The most distinctive residue at this site is a glycine in the middle of a target helix, a position with no side chain among aromatic and polar neighbours. The target is a SAV-6107-like HEPN domain-containing protein from Nocardiopsis, possibly just one domain of it, and the binder is a 64-residue minibinder. All structures and binding effects here are computed predictions, not measurements.

Target sequence: MSDREFLALVGRRPGMYTLSATYGRVVAFLHGYEMQARRRGESVLDGFDRWIEERGTPRGATGWWGQAHRVAFPDRDRVTDLAPEEDAHAVAVLFRLLDGFLADRERGWGA

Starting binder: SEEEEEDELFLAFLIGAFASMLRGIENGLPFDVELWYKAFKSLTDNPKYDKLIDYMYEELKKSQ

A model of the two together, with the target as the first chain:
């Protein structure tokens, strides 16, 4: 099973992997996943911020998780204390972007 | 509370790291369980996660 296939499963049921599907916990999960990949000389998320930027959302200080959050809530300056449905929306946006990125990378993006 | 939120974020991080490690093992990558154990023990002083890391370590040893 590839990283893309596994992360698609996570995106369908994020609460199974993070106990609750808040945006912050999903982001933490992905940081841990990336950290372990890098320890074995790989990377799942390298270039994700540039990929999102090419699609119209500037990087900013927080990289891909701030960008995905901005895509989910383009009309807000700051987002604090998300309601459960807002968390679910942000998580869904994040996994949609991630799958698009990984698909494009499989086809040669960023080589 | 802030303490509970931080614990839950660290747990999610740890689960993500463990999932990635299992991906590597499934793909035939060599795995140094002792090096993994030392690395993850260095990430936290919290006794709750200390015990969880010990449990994961024992389970990983059984699969080798």
């Amino acid at each position: 099973m590839s990283d893309r296939e596994f992360l698609a499963l996570v995106g369908r049921r994020p609460g199974m992997y993070t106990l609750s599907a808040t945006y912050g916990r999903v982001v933490a999960f992905l940081h841990g996943y990336e950290m372990q990949a890098r320890r074995r000389g790989e990377s799942v998320l390298d270039g994700f911020d540039r990929w999102i930027e090419e699609r119209g959302t500037p990087r900013g200080a927080t990289g891909w998780w701030g960008q995905a959050h901005r895509v989910a809530f383009p009309d807000r300056d700051r987002v604090t204390d998300l309601a459960p449905e807002e968390d679910a929306h942000a998580v869904a946006v994040l996994f949609r972007l991630l799958d698009g990125f990984l698909a494009d990378r499989e086809r040669g993006w960023g080589a | 509370s802030e303490e509970e939120e931080e614990d839950e974020l660290f747990l999610a991080f740890l689960i993500g790291a463990f999932a990635s490690m299992l991906r590597g093992i499934e793909n035939g990558l060599p795995f140094d369980v002792e090096l993994w154990y030392k690395a993850f023990k260095s990430l936290t002083d919290n006794p709750k996660y200390d015990k969880l890391i010990d449990y994961m370590y024992e389970e990983l040893k059984k699969s080798q």

That glycine is target G32. The binder lays its first helix across it, reaching from target R25 at one end to target F6 and R40 at the other. Each mutant is made from the running best and compared with it.

## Mutant 1: I15V+R23I

This pair is predicted to leave binding about the same, so the starting design stays. Binder V15 still rests on target F29, while I23 keeps target F6 and trades Y33 for M1. Binder N27 gains a hydrogen bond to the target M1 backbone, and binder L11 loses target L19. The gains and losses may simply cancel.

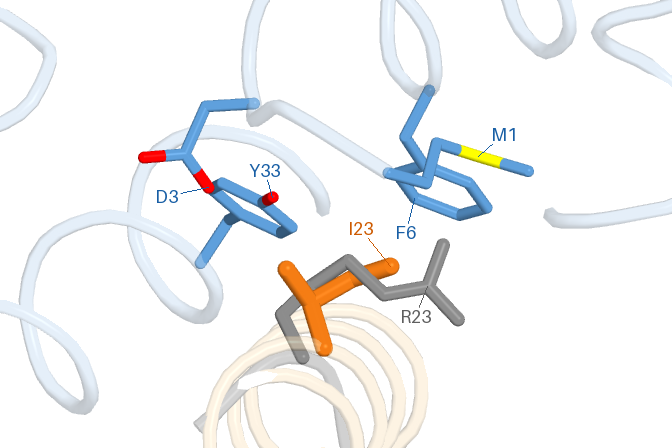
R23I near target M1, D3, F6 and Y33, with the old side chain gray, the new one orange and target residues blue. Throughout, dashed lines are the polar contacts of just the one model drawn; some don't hold up in repeat predictions, and the text doesn't count them.

## Mutant 2: A17N

A17N is predicted to diminish binding sharply and is dropped. Binder A17 lies against target G32, and with asparagine the complex has no reliable modelled arrangement. A methyl group can sit very close to a glycine, where the larger amide probably lacks room.

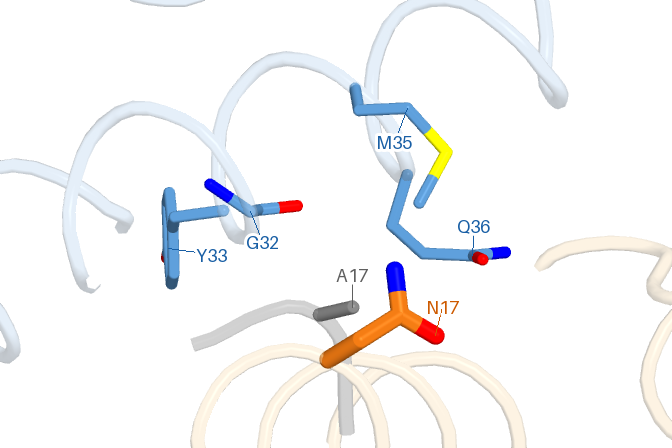
A17N laid onto the earlier design's pose, with target G32, Y33, M35 and Q36.

## Mutant 3: A12E

Glutamate here is predicted to diminish binding greatly, and the alanine stays. Binder A12 tucks against target T18 and R25, whereas the mutant cannot be placed with confidence. The nearby arginine could in principle pair with an acid, but this spot seems too tight for a long, charged side chain.

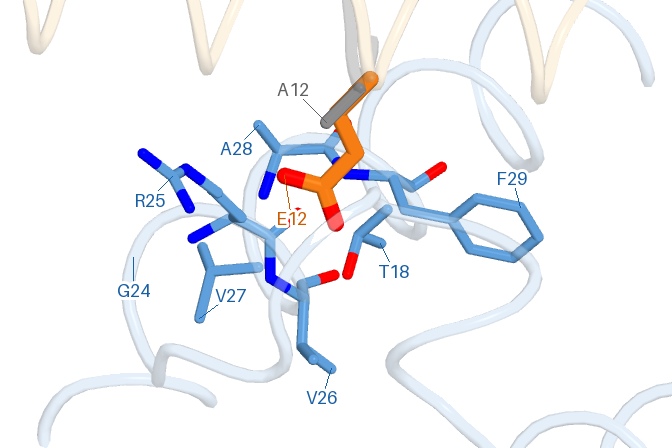
A12E laid onto the earlier design's pose, with target residues including T18, R25, A28 and F29.

## Mutant 4: L29K

L29K is predicted to boost binding and becomes the running best. The leucine, in a binder loop, only grazes target R40 and E42. Lysine lies along R40 and forms a salt bridge with E42, so its reach and charge likely put an idle position to work. Binder A19 also picks up target F29.

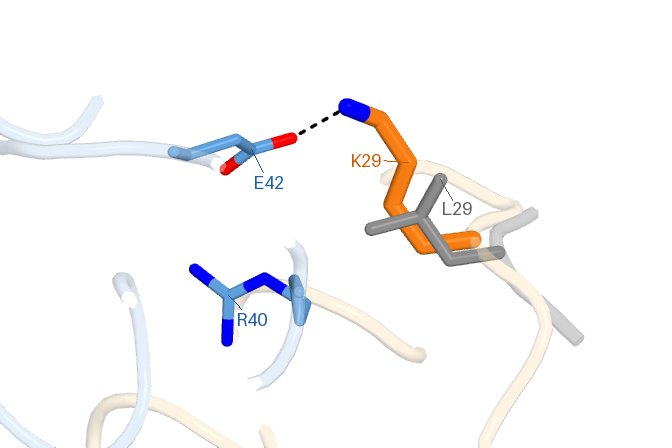
L29K beside target R40 and E42.

## Mutant 5: L9Y+N27D

Together these are predicted to diminish binding, and neither is kept. Binder Y9 holds the leucine's contacts with target G24 and R25 but loses A28. D27 gives up a faint touch on target M1, and binder A19 loses target F29. Binder R23 gains target S2 and a salt bridge with D3, apparently too little to compensate. Either replacement could be responsible.

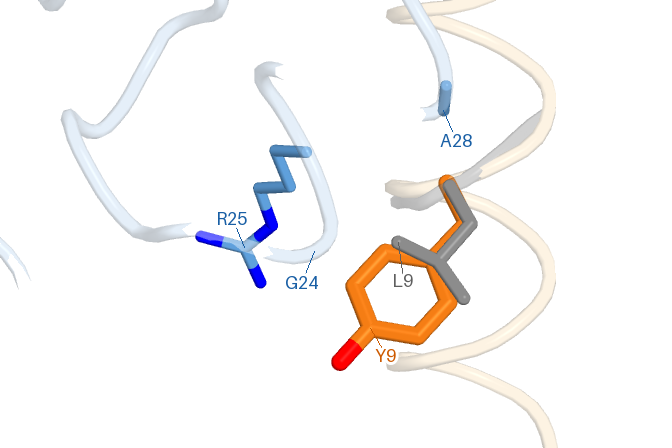
L9Y with target G24, R25 and A28.

## Mutant 6: K29R

Arginine is predicted to make little difference to binding, so the lysine remains. Binder R29 preserves the packing against target R40 and the salt bridge with E42, adding a hydrogen bond to the R40 backbone, while binder A19 loses target F29. Either long, positive side chain seems to serve.

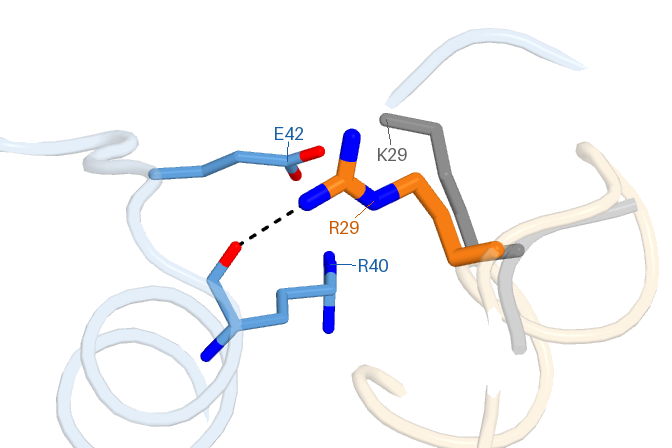
K29R beside target R40 and E42.

## Mutant 7: F13S

This replacement is predicted to diminish binding severely and is discarded. Binder F13 covers target H31, G32 and M35, and with serine no dependable docking emerges. A glycine leaves a shallow hollow on a helix surface that a flat ring can cover, and serine is presumably far too small for the job.

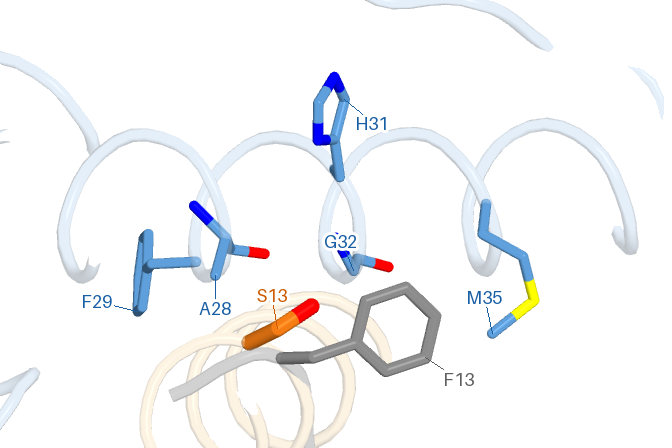
F13S laid onto the earlier design's pose, with target A28, F29, H31, G32 and M35.

## Mutant 8: G24Y

G24Y is predicted to diminish binding, and the glycine stays. The binder's new tyrosine leans on target R40, which glycine hardly reaches, and binder R23 gains target S2 and D3, including a salt bridge. However, binder S20 loses the hydrogen bond to the target A37 backbone that it has in the running best. The ring may shift the helix enough to cost more than it adds.

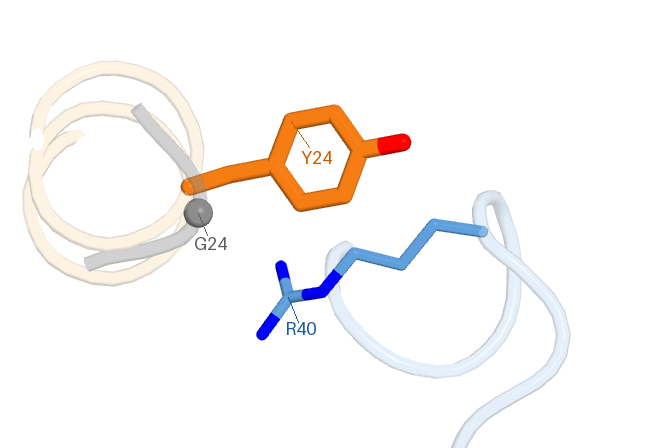
G24Y next to target R40.

## Mutant 9: G16F

A phenylalanine here is predicted to diminish binding drastically and is not kept. Binder G16 faces target F29, G32 and Y33 with only slight contact, and the mutant yields no trustworthy complex. What looks like an empty spot is probably where the two helices pass too closely to admit a ring.

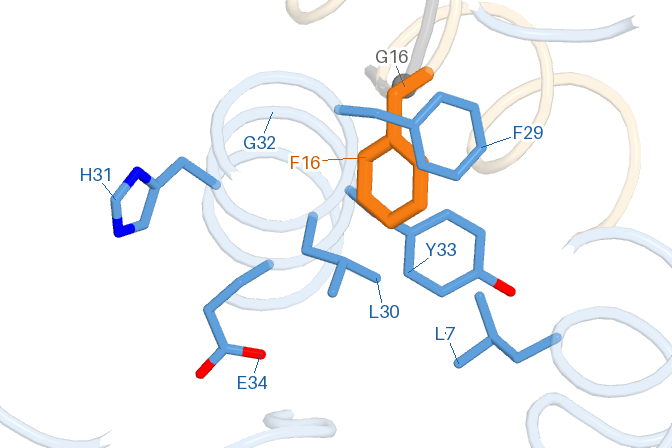
G16F laid onto the earlier design's pose, with target residues including F29, G32 and Y33.

## Mutant 10: F13Y

Predicted binding is essentially unchanged with F13Y, and the running best keeps phenylalanine. Binder Y13 covers target H31, G32 and M35 as before and also reaches A28. Set beside the serine result, this suggests that the ring matters and the hydroxyl is merely tolerated.

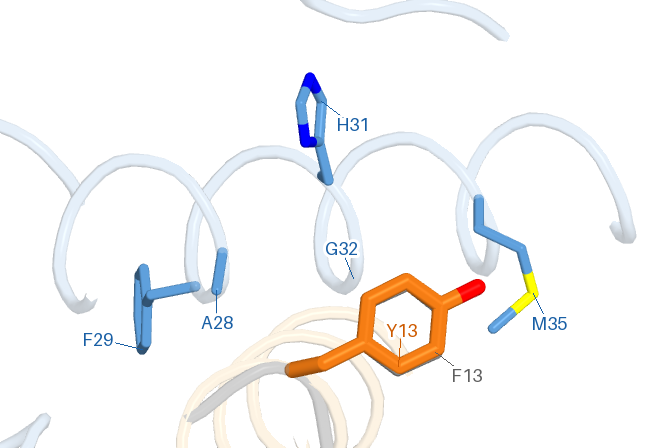
F13Y with target A28, F29, H31, G32 and M35.

## Mutant 11: M21H+G24S

The combination is predicted to diminish binding by a wide margin, so both are dropped. Binder M21 lies against target Q36, whereas histidine only brushes Q36 and R40. S24, like the glycine, scarcely meets target R40, and F40 on the binder's second helix loses target M35. Lost packing is a plausible cause, though the two replacements cannot be separated.

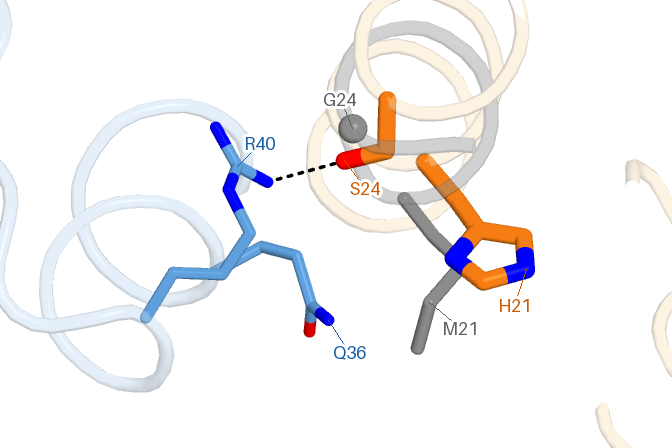
M21H+G24S with target Q36 and R40.

## Mutant 12: G16H

G16H is predicted to diminish binding heavily, leaving glycine in place. As with phenylalanine, the binder's close approach to target F29, G32 and Y33 gives way to an uncertain arrangement. A polar ring fares as badly as a greasy one, which points to bulk as the problem.

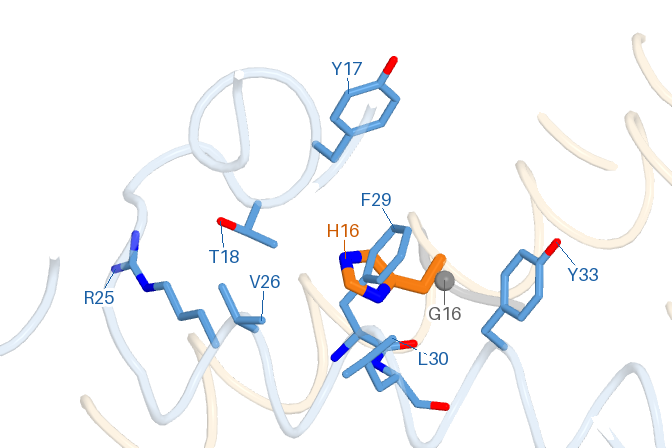
G16H laid onto the earlier design's pose, with target residues including Y17, F29, L30 and Y33.

## Mutant 13: E8Q

Removing this charge is predicted to leave binding roughly level, and E8 stays. Binder Q8 still lies against target R25 but cannot form the salt bridge. Binder E5 forms one with R25 instead, which may explain the tolerance. Binder A19 also loses target F29, at no evident cost.

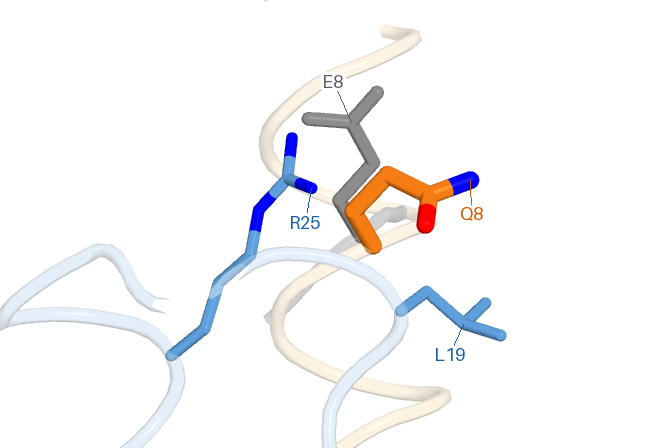
E8Q with target L19 and R25.

## Mutant 14: S20D

Aspartate is predicted to diminish binding steeply and is set aside. Binder S20 nestles against target Y33 and Q36, with hydrogen bonds to the Y33 and A37 backbone and to R40. The mutant has no convincing bound position. Serine's hydroxyl can donate a hydrogen bond to a backbone carbonyl, whereas a charged aspartate cannot and probably crowds the pocket too.

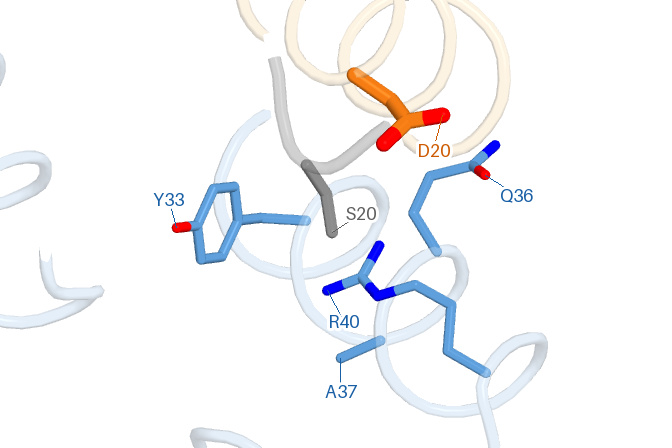
S20D with target Y33, Q36, A37 and R40.

## Mutant 15: R23W

R23W is predicted to diminish binding strongly, so arginine stays. Binder W23 keeps target F6 but swaps Y33 for M1. Binder K29 adds packing on target E42, while binder S20 loses its bond to the target A37 backbone. Isoleucine made the same swap in mutant 1 without an overall penalty, so the rigid indole disturbing S20 is a likelier explanation, though contacts hardly account for so large a drop.

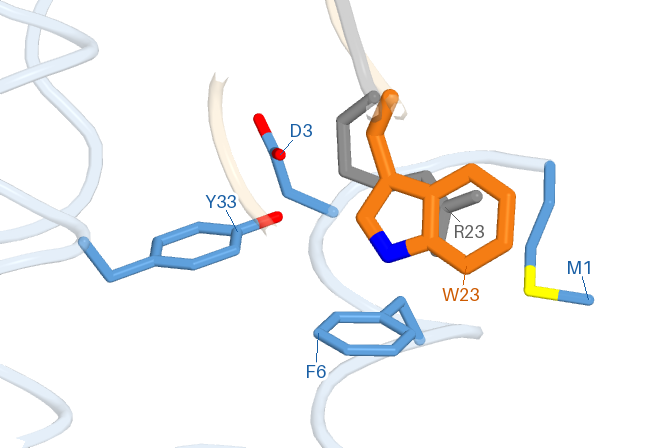
R23W near target M1, D3, F6 and Y33.

## Mutant 16: A19Y+N27A

This pair is predicted to boost binding, and both replacements enter the running best. Binder Y19 keeps the alanine's contacts with target F6, F29 and Y33 and extends to Y17, joining an aromatic cluster. A27 loses the asparagine's marginal touch on target M1, though alanine generally favors a helix. Better filling of the cluster is an attractive explanation, but neither replacement is tested alone.

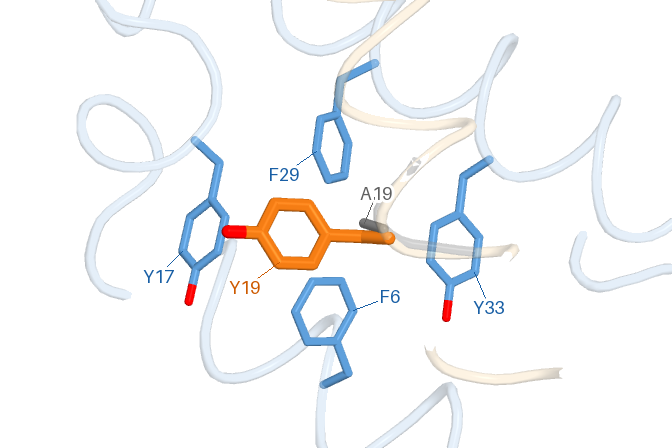
A19Y among target F6, Y17, F29 and Y33.

## Mutant 17: A12S

A12S is predicted to have little effect on binding and is not carried forward. Binder A12 now sits against target R25 and F29, and serine retains only R25. Meanwhile binder E5 gains a salt bridge with that arginine. Given the glutamate result, staying small and uncharged seems to matter more here than being strictly nonpolar.

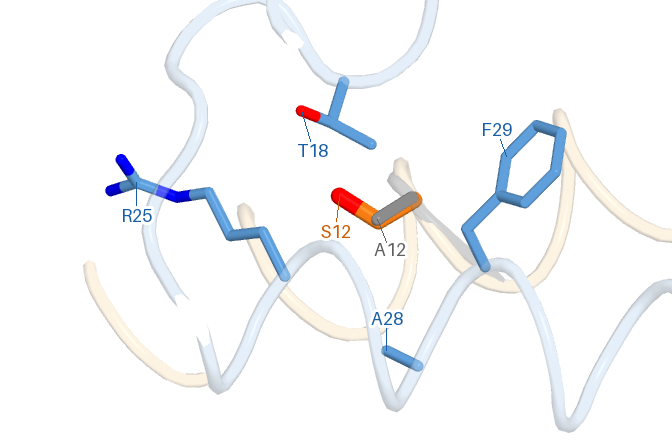
A12S with target T18, R25, A28 and F29.

## Mutant 18: A17S

Serine here is predicted to boost binding, giving a new running best. Binder S17 keeps the contact with target G32 and adds a hydrogen bond to Q36. Unlike asparagine, it seems small enough to supply a polar group without pushing the helices apart. Binder A12 also gains target A28, and binder K29 packs against target E42 while coming close to the like charge of R40.

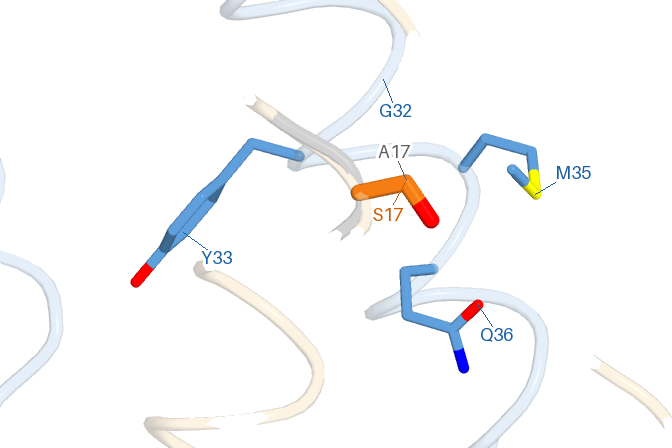
A17S with target G32, Y33, M35 and Q36.

## Mutant 19: F13Q

F13Q is predicted to diminish binding, and phenylalanine is retained. In place of the ring's packing on target H31, G32 and M35, binder Q13 only skims A28, F29 and G32. Glutamine has some length, but it lacks the broad, flat face that this patch appears to prefer.

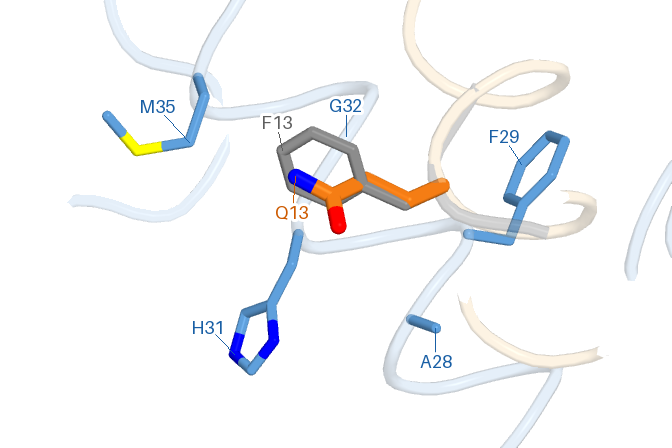
F13Q with target A28, F29, H31, G32 and M35.

## What this target wants from a binder

The best design overall is mutant 18, carrying S17, Y19, A27 and K29 from the replacements A17S+A19Y+N27A+L29K. It is predicted to bind far better than the start, with a confidently modelled interface.

Final binder: SEEEEEDELFLAFLIGSFYSMLRGIEAGKPFDVELWYKAFKSLTDNPKYDKLIDYMYEELKKSQ

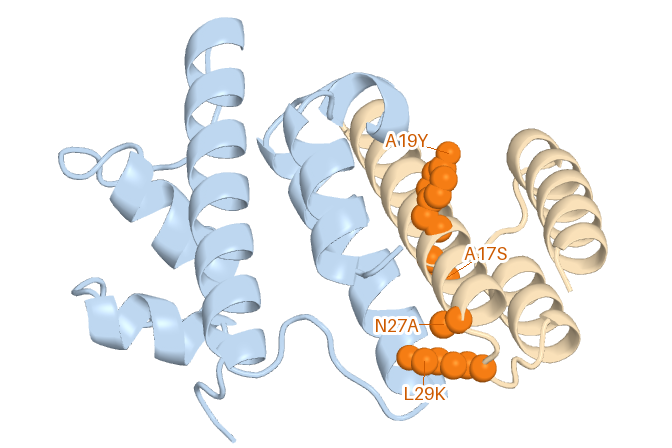
The whole final complex, with the target pale blue, the binder pale orange and side chains that differ from the start as orange spheres.

The predictions favor a helix with small residues where it passes closest to the target: alanine or serine at binder 12, glycine at 16, and serine at 17, where it can reach target Q36. Binder 20 favors serine for its hydrogen bonds to the target Y33 backbone and R40.

Around that core, they favor phenylalanine or tyrosine at binder 13, covering target H31, G32 and M35. Tyrosine at 19, introduced together with A27, fits among target F6, Y17 and Y33. Binder L9 against target A28 and M21 against target Q36 are worth keeping, although that evidence comes from paired replacements. At the edges, lysine or arginine at binder 29 pairs with target E42, while the charge at binder 8 is dispensable, perhaps because binder E5 can take over at target R25.

The predictions argue against rings at binder 16 and 24, tryptophan at 23, asparagine at 17, acids at 12 and 20, and giving up the aromatic ring at 13.